# Side-chain substitutions in a minibinder for a Mucorales ARID protein

The target is an ARID DNA-binding domain-containing protein from Mucorales.

Target sequence: MSKAIDPIERTTEYAQFIDDLHSFHARKGTTLQAEPILGGQKLDLLKIYKAVMEAGGFDQVTKKRSWKHIGDAFDFPKTCTNSAYILKGVYIRNLVCNKNIDKHAKLIHRFVI

Starting binder: PLFDANGRISLDRFHRIVEMLYPDQVDDDFLEWLSDVRKKGLDSIPAQDFYEIMQHRRDMANQ

Predicted structure:
């Protein structure tokens, strides 16, 4: 009986981002993760995506070993040990598609504008 | 019992559980997380972290 907090602000931008992700996964033959949870809260995939892009993209975050820093954008409990580990896995599962830059550029361009 | 009176599981016990139940999921990222926790001087994790990691592994298997 998990009682995850739901901090997600479901704006028009968020809804469009999630719809785009569903469409992308449908074309790939995979499914978007239904309800990723970390630190007792539902994870906002748009917020993760923006934080990673601001930090220079998936490869830069991984190379600099800064997945913990990505977690600083979220108010996780100080006792939380798993943020870097789960954030990386959630990103790979839902947002990285074989490290295809063109697909990432489309998503970035769409939500920046 | 799996968790102690403070609601924590030892890292050694958790590592053995993953090795026993999900041996193909003892990958470099998992081992790095274990190492990072130990470097902070911790030898256990909260039940919340245990359940979130277990759910995370289940979700990764469901693509």
């Amino acid at each position: 009986m998990s009682k995850a907090i739901d901090p997600i602000e479901r704006t028009t931008e968020y809804a469009q981002f999630i719809d785009d992700l569903h469409s992308f996964h449908a074309r790939k033959g995979t499914t978007l993760q239904a309800e990723p949870i970390l630190g007792g809260q539902k994870l906002d995939l748009l917020k993760i995506y923006k934080a990673v892009m601001e930090a220079g993209g998936f490869d830069q975050v991984t190379k600099k070993r800064s997945w913990k820093h990505i977690g600083d954008a979220f108010d996780f409990p100080k006792t939380c040990t798993n943020s870097a580990y789960i954030l990386k896995g959630v990103y790979i599962r839902n947002l990285v598609c074989n490290k295809n830059i063109d697909k990432h550029a489309k998503l970035i361009h769409r939500f920046v504008i | 019992p799996l968790f102690d009176a403070n609601g924590r599981i030892s890292l050694d016990r958790f590592h053995r559980i993953v090795e026993m139940l999900y041996p193909d999921q003892v990958d470099d990222d998992f081992l790095e997380w274990l190492s990072d926790v130990r470097k902070k001087g911790l030898d256990s994790i909260p039940a919340q972290d245990f359940y979130e990691i277990m759910q995370h592994r289940r979700d990764m298997a469901n693509q």

All structures and binding effects described here were computed, and none were measured.

## Step 1: Positions 49, 59 and 62

D to Y at position 49, D to R at 59 and N to D at 62 brought a large predicted loss in binding. No reliable complex emerged. In the binder's third helix, D49 had hydrogen-bonded to target T81 and D59 to target Q33, while N62 had no stable partner. Bulky replacements may have disrupted either bond.

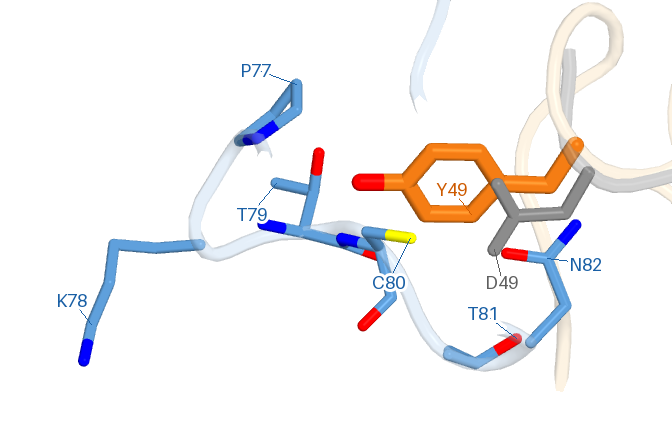
D to Y at 49, overlaid on the earlier pose near target T81 and N82, with the old side chain gray, the new one orange and target residues blue. In every panel, a dashed line is a polar contact in that particular model; the description keeps to bonds found in a majority of the models.

## Step 2: Position 57

Following R to Y at position 57, predicted binding was about as strong as before. This third-helix tyrosine kept arginine's hydrogen bond to target Y85 and also leaned against its ring, but binder H56 lost touch with Y85. The starting design remained the current lead.

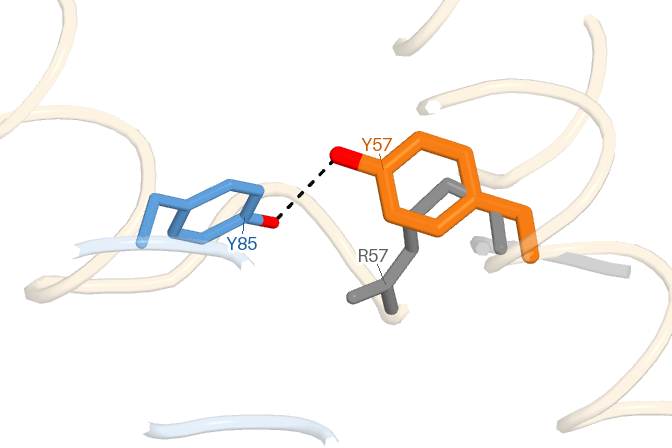
R to Y at 57, beside target Y85.

## Step 3: Positions 42, 52 and 59

The variant with L to K at position 42, E to R at 52 and D to N at 59 was modelled as a far weaker binder. Its placement was uncertain. Binder E52, in the third helix, had rested against target I37 and L38 and hydrogen-bonded to N82 and the backbone of G39 and G40. Backbone NH groups suit a carboxylate, so arginine was a plausible culprit. The binder's loop residue L42 had only grazed target T81.

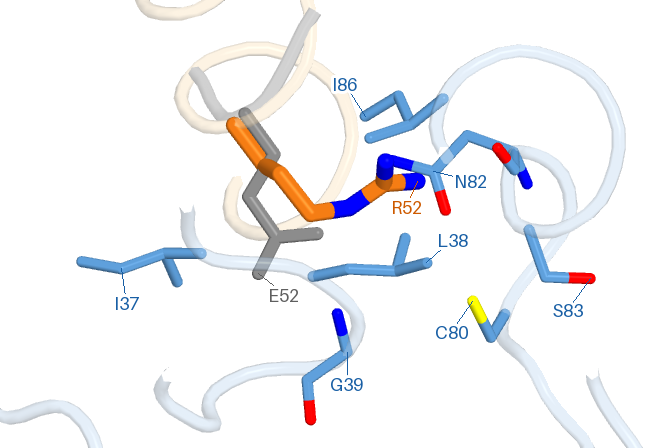
E to R at 52, overlaid on the earlier pose near target I37, L38, G39 and N82.

## Step 4: Positions 42, 49 and 52

For L to H at position 42, D to P at 49 and E to H at 52, the computed result was a steep loss. The binder had no convincing position on the target. Both carboxylates facing the target's loops were gone, and proline may also have distorted the third helix.

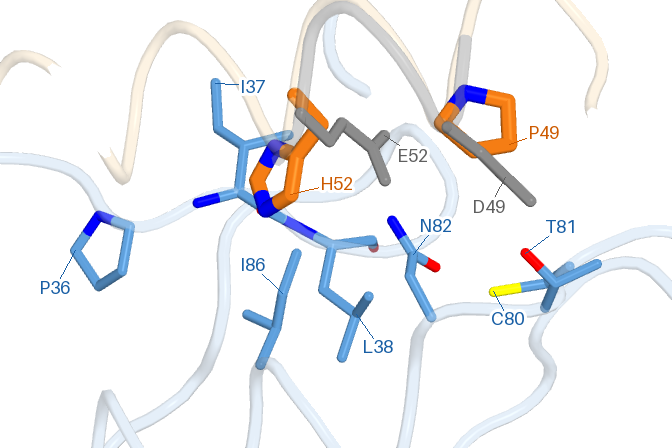
E to H at 52 and D to P at 49, overlaid on the earlier pose near target I37, L38, T81 and N82.

## Step 5: Positions 30, 45 and 48

After F to M at position 30, I to M at 45 and Q to F at 48, the binder was predicted to bind much more weakly. Binder F30 had lain against target Y85 and I45 against target T81, while Q48 skimmed target G39, G40 and P77. Altered shapes may have spoiled that fit, but without a dependable complex the cause stayed unclear.

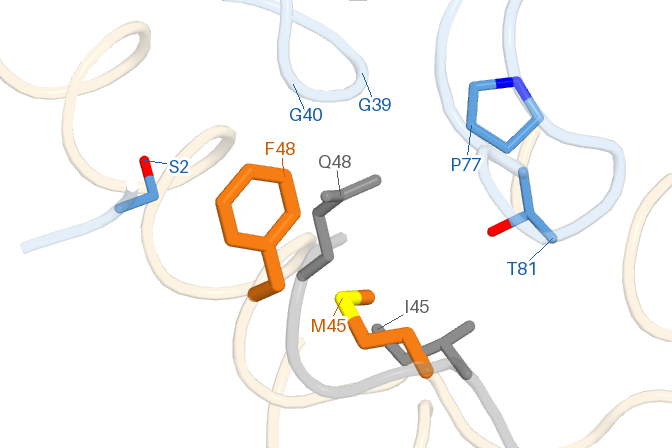
Q to F at 48 and I to M at 45, with target G39, G40, P77 and T81.

## Step 6: Positions 32, 45 and 52

Combining E to R at position 32, I to M at 45 and E to A at 52 gave a much weaker binder in the model. No clear docking arrangement remained. Binder E32, in the second helix, had formed a salt bridge with target R65, which arginine would be expected to repel. Alanine also removed the hydrogen-bonding group at 52.

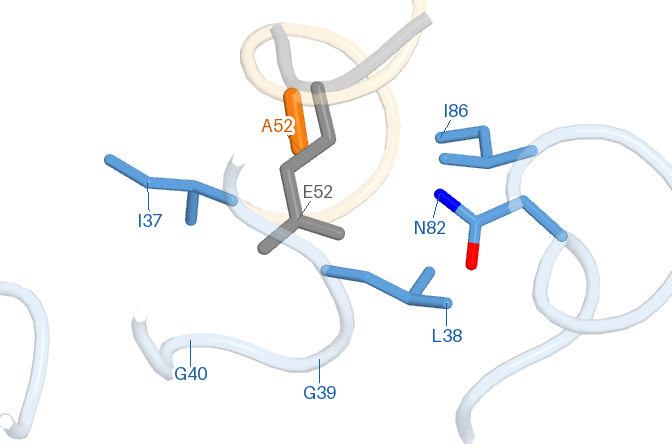
E to A at 52, overlaid on the earlier pose near target G39, G40 and N82.

## Step 7: Position 60

M to L at position 60 led to a predicted loss in binding. Near the end of the third helix, both side chains rested against target R93, so the contacts did not explain the drop. Flexible methionine may have fitted better than branched leucine.

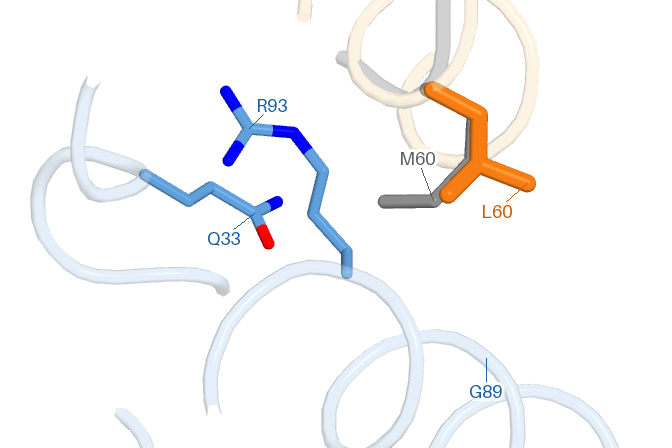
M to L at 60, with target Q33, G89 and R93.

## Step 8: Position 52

Following E to N at position 52, computed binding was far weaker. This substitution alone left the complex unresolved. Asparagine is shorter and uncharged, suggesting that glutamate's reach, charge or both mattered for engaging the target backbone at G39 and G40.

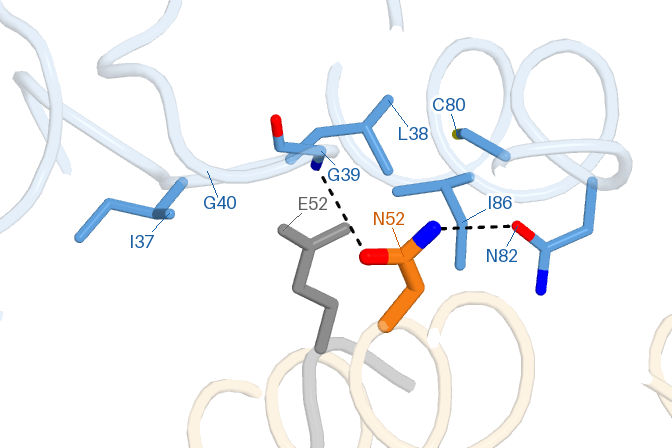
E to N at 52, with target I37, L38, G39, G40 and N82.

## Step 9: Position 53

The variant with I to T at position 53 was modelled as a stronger binder. Isoleucine, in the third helix, had sat against target N82 and Y85. Threonine hydrogen-bonded to N82 and touched target I86, and its hydroxyl probably suited this partly polar spot. Binder W33 gained contact with target T81 and N82, although binder E52 lost its bond to N82. This became the current lead.

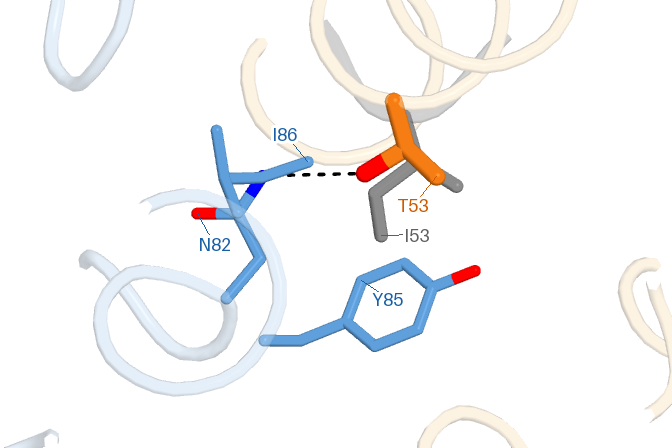
I to T at 53, with target N82, Y85 and I86.

## Step 10: Position 25

Q to Y at position 25 produced a predicted gain in binding. Both versions of this binder loop residue only brushed target Y85, while binder T53 shifted its contact from target I86 to Y85. The benefit may have been indirect, as the contacts offered little explanation. The tyrosine joined T53 in the current lead.

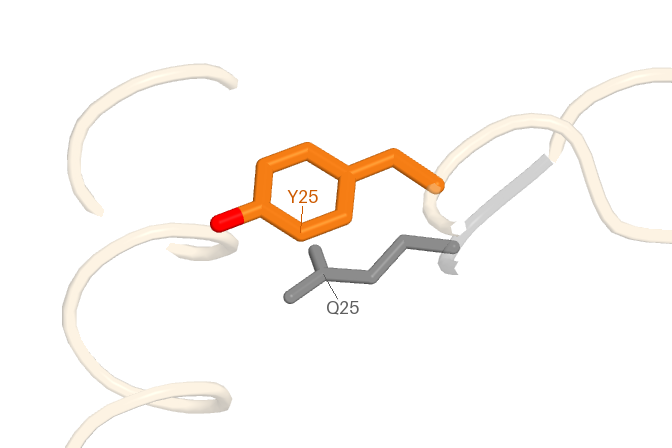
Q to Y at 25, with no target residue close enough to draw.

## Step 11: Positions 29, 45 and 49

With D to N at position 29, I to A at 45 and D to N at 49, the binder was expected to bind far more weakly. It could not be placed reliably. The amides kept roughly aspartate's shape but removed the charge from binder D29's salt bridge with target K88 and from D49's bonding to target T81. Alanine also removed bulk near T81, so no single cause stood out.

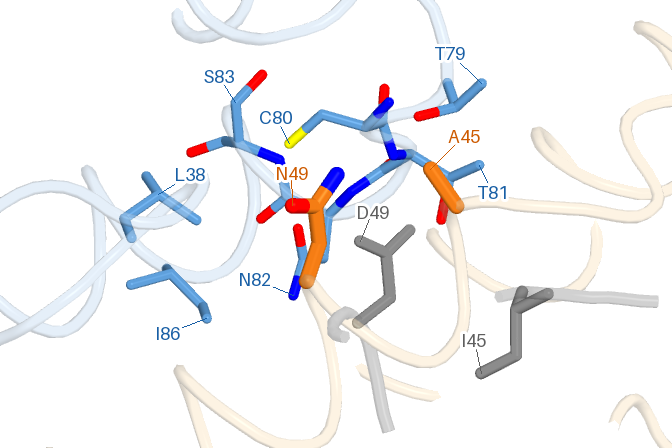
D to N at 49 and I to A at 45, overlaid on the earlier pose near target T81 and N82.

## Step 12: Positions 29, 46 and 57

The variant carrying D to E at position 29, P to H at 46 and R to L at 57 looked about equal to the current lead in predicted binding. Binder E29 preserved the salt bridge to target K88, H46 settled against target T79, and L57 gave up the hydrogen bond to target Y85. Either acid seemed workable at 29, but none of these substitutions was kept.

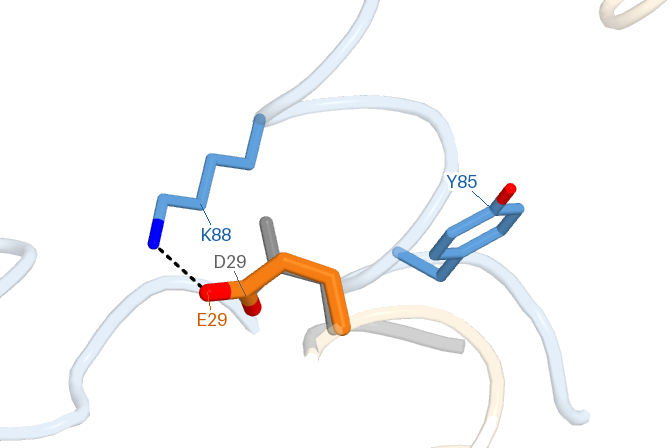
D to E at 29, with target Y85 and K88.

## Step 13: Position 33

W to Y at position 33 made little difference to computed binding. From the second helix, tyrosine still covered target T81, N82 and Y85 and bonded to T81's side chain, though it lost tryptophan's bond to that residue's backbone. Binder E52 regained its bond to target N82. Either ring seemed adequate, and the current lead kept tryptophan.

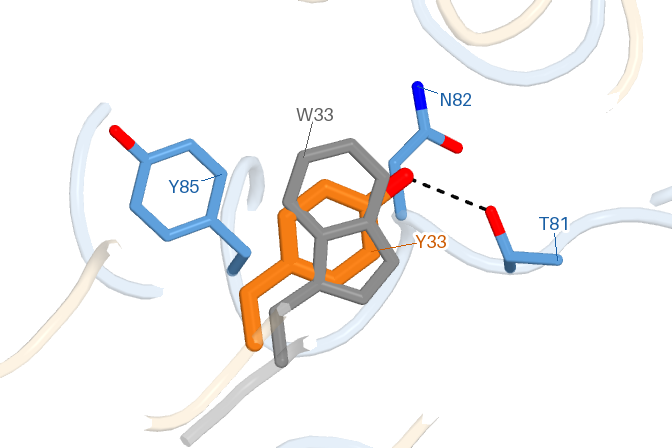
W to Y at 33, with target T81, N82 and Y85.

## Step 14: Positions 49, 53 and 60

Following D to V at position 49, T to K at 53 and M to T at 60, predicted binding fell sharply. No trustworthy complex was found. Valine could not reproduce aspartate's side-chain bonds to target T81, lysine may have crowded target N82, and threonine offered less reach toward target G89 and R93.

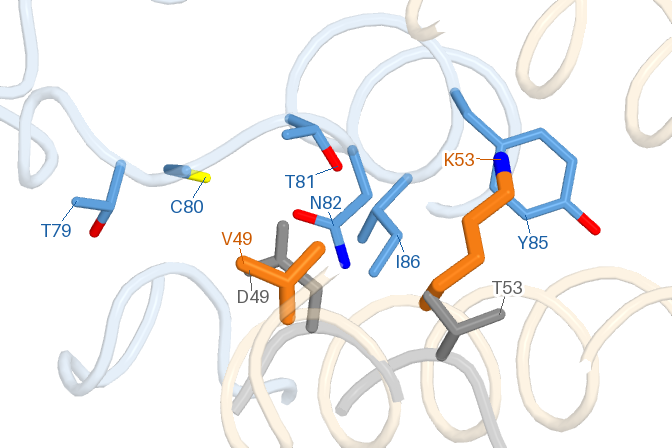
D to V at 49 and T to K at 53, overlaid on the earlier pose near target T81, N82 and Y85.

## Step 15: Positions 25, 32 and 59

With Y to F at position 25, E to L at 32 and D to K at 59, the modelled binder was far weaker. Binder F25 still only grazed target Y85, and L32 lost the salt bridge to target R65. Binder K59 lost the hydrogen bond to target Q33, though its backbone bonded to target R93. Removing two acids and adding a lysine may have suited this arginine-bearing surface poorly.

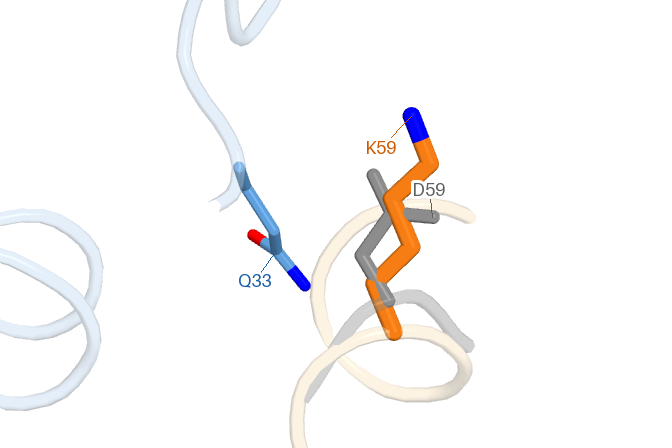
D to K at 59, beside target Q33.

## Step 16: Position 15

H to R at position 15 left predicted binding essentially unchanged. Neither side chain made lasting contact with the target from this first-helix site, which probably explained the indifference. The current lead kept histidine.

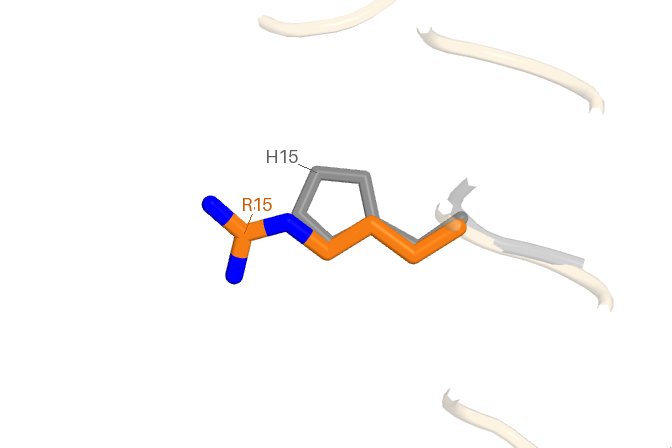
H to R at 15, with no target residue close enough to draw.

## Step 17: Positions 29, 30 and 32

After D to E at position 29, F to L at 30 and E to D at 32, the binder was predicted to bind about as strongly as before. Binder E29 still paired with target K88, and L30 still lay against target Y85. The shorter D32 lost the salt bridge to target R65, suggesting that this bridge was dispensable, at least with the negative charge retained. The current lead stayed the same.

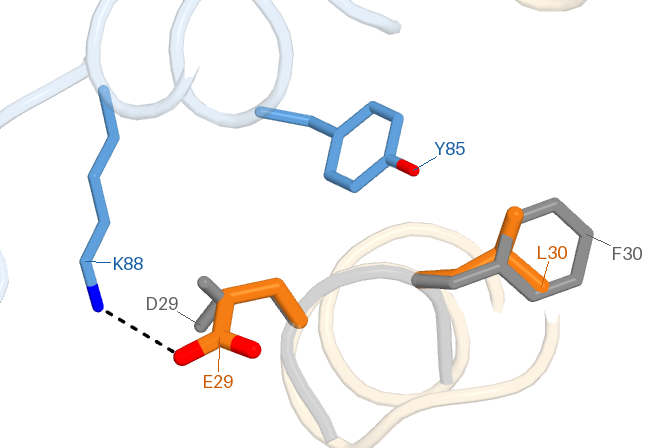
D to E at 29 and F to L at 30, with target Y85 and K88.

## Step 18: Positions 33, 56 and 57

The variant with W to Y at position 33, H to F at 56 and R to I at 57 came out as a stronger binder in the model. Binder Y33 behaved as in step 13, and I57 lost the hydrogen bond to target Y85. Binder F56, like histidine, lay against target I86, G89 and V90, a nonpolar helical patch that plausibly preferred phenylalanine. That substitution was never tested alone, so the credit remained shared. All three entered the current lead.

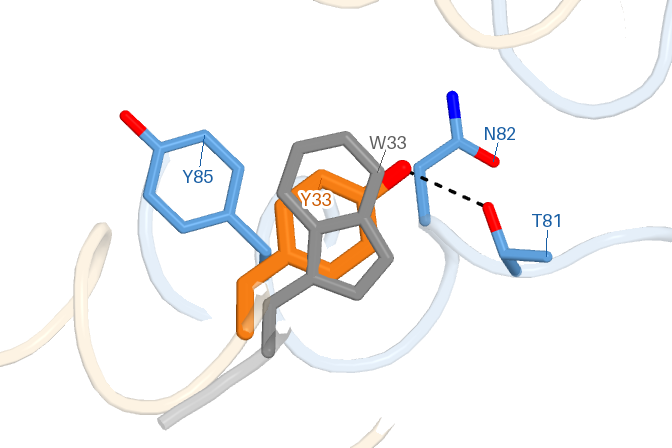
W to Y at 33, with target T81, N82 and Y85.

## Step 19: Position 52

E to A at position 52 caused a predicted loss in binding. The complex persisted, but alanine lost the hydrogen bonds to target G39, G40 and N82 and the contact with I37 and L38. New contacts from binder F56 to target Y85 and binder M60 to target R93 apparently did not compensate. Glutamate stayed.

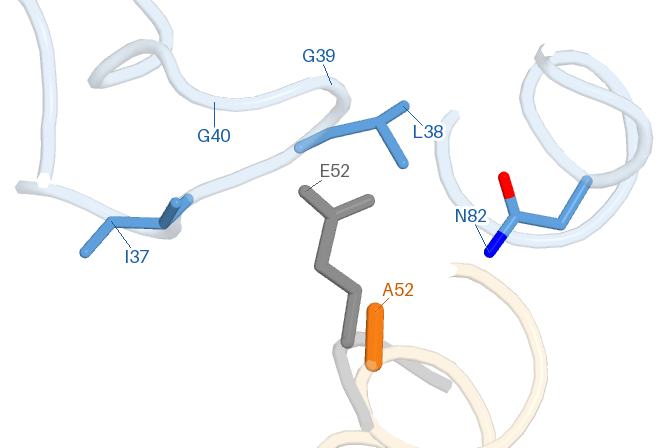
E to A at 52, with target I37, L38, G39, G40 and N82.

## What the predictions favor

The best design came from step 18, with a confidently modelled interface and predicted binding far above the start. It carried Q to Y at 25, W to Y at 33, I to T at 53, H to F at 56 and R to I at 57.

Final binder: PLFDANGRISLDRFHRIVEMLYPDYVDDDFLEYLSDVRKKGLDSIPAQDFYETMQFIRDMANQ

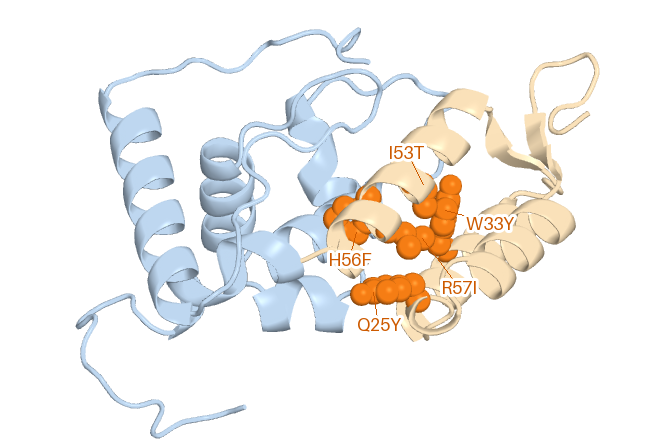
The final complex, with the target pale blue, the binder pale orange and side chains that differ from the start as orange spheres.

Against the target's loops, the predictions favor polar side chains from the binder's third helix: glutamate at 52 for the G39 and G40 backbone, aspartate at 49 for T81, threonine at 53 for N82 and aspartate at 59 for Q33. The evidence was most direct at 52 and 53, since 49 and 59 changed only alongside other positions.

Along the target's helix, they favor an acid at binder position 29 for K88, phenylalanine or leucine at 30 for Y85, an aromatic hydrogen-bond donor at 33 bridging T81 and Y85, and probably phenylalanine at 56 over I86, G89 and V90. Tyrosine at 25 and methionine at 60 were preferred for less clear reasons, while 15 and 57 appeared tolerant.

Above all, the predictions argue against shortening or neutralizing binder E52. They also discourage removing the acids at binder positions 29, 32, 49 and 59, since every variant that did so was modelled as a far weaker binder.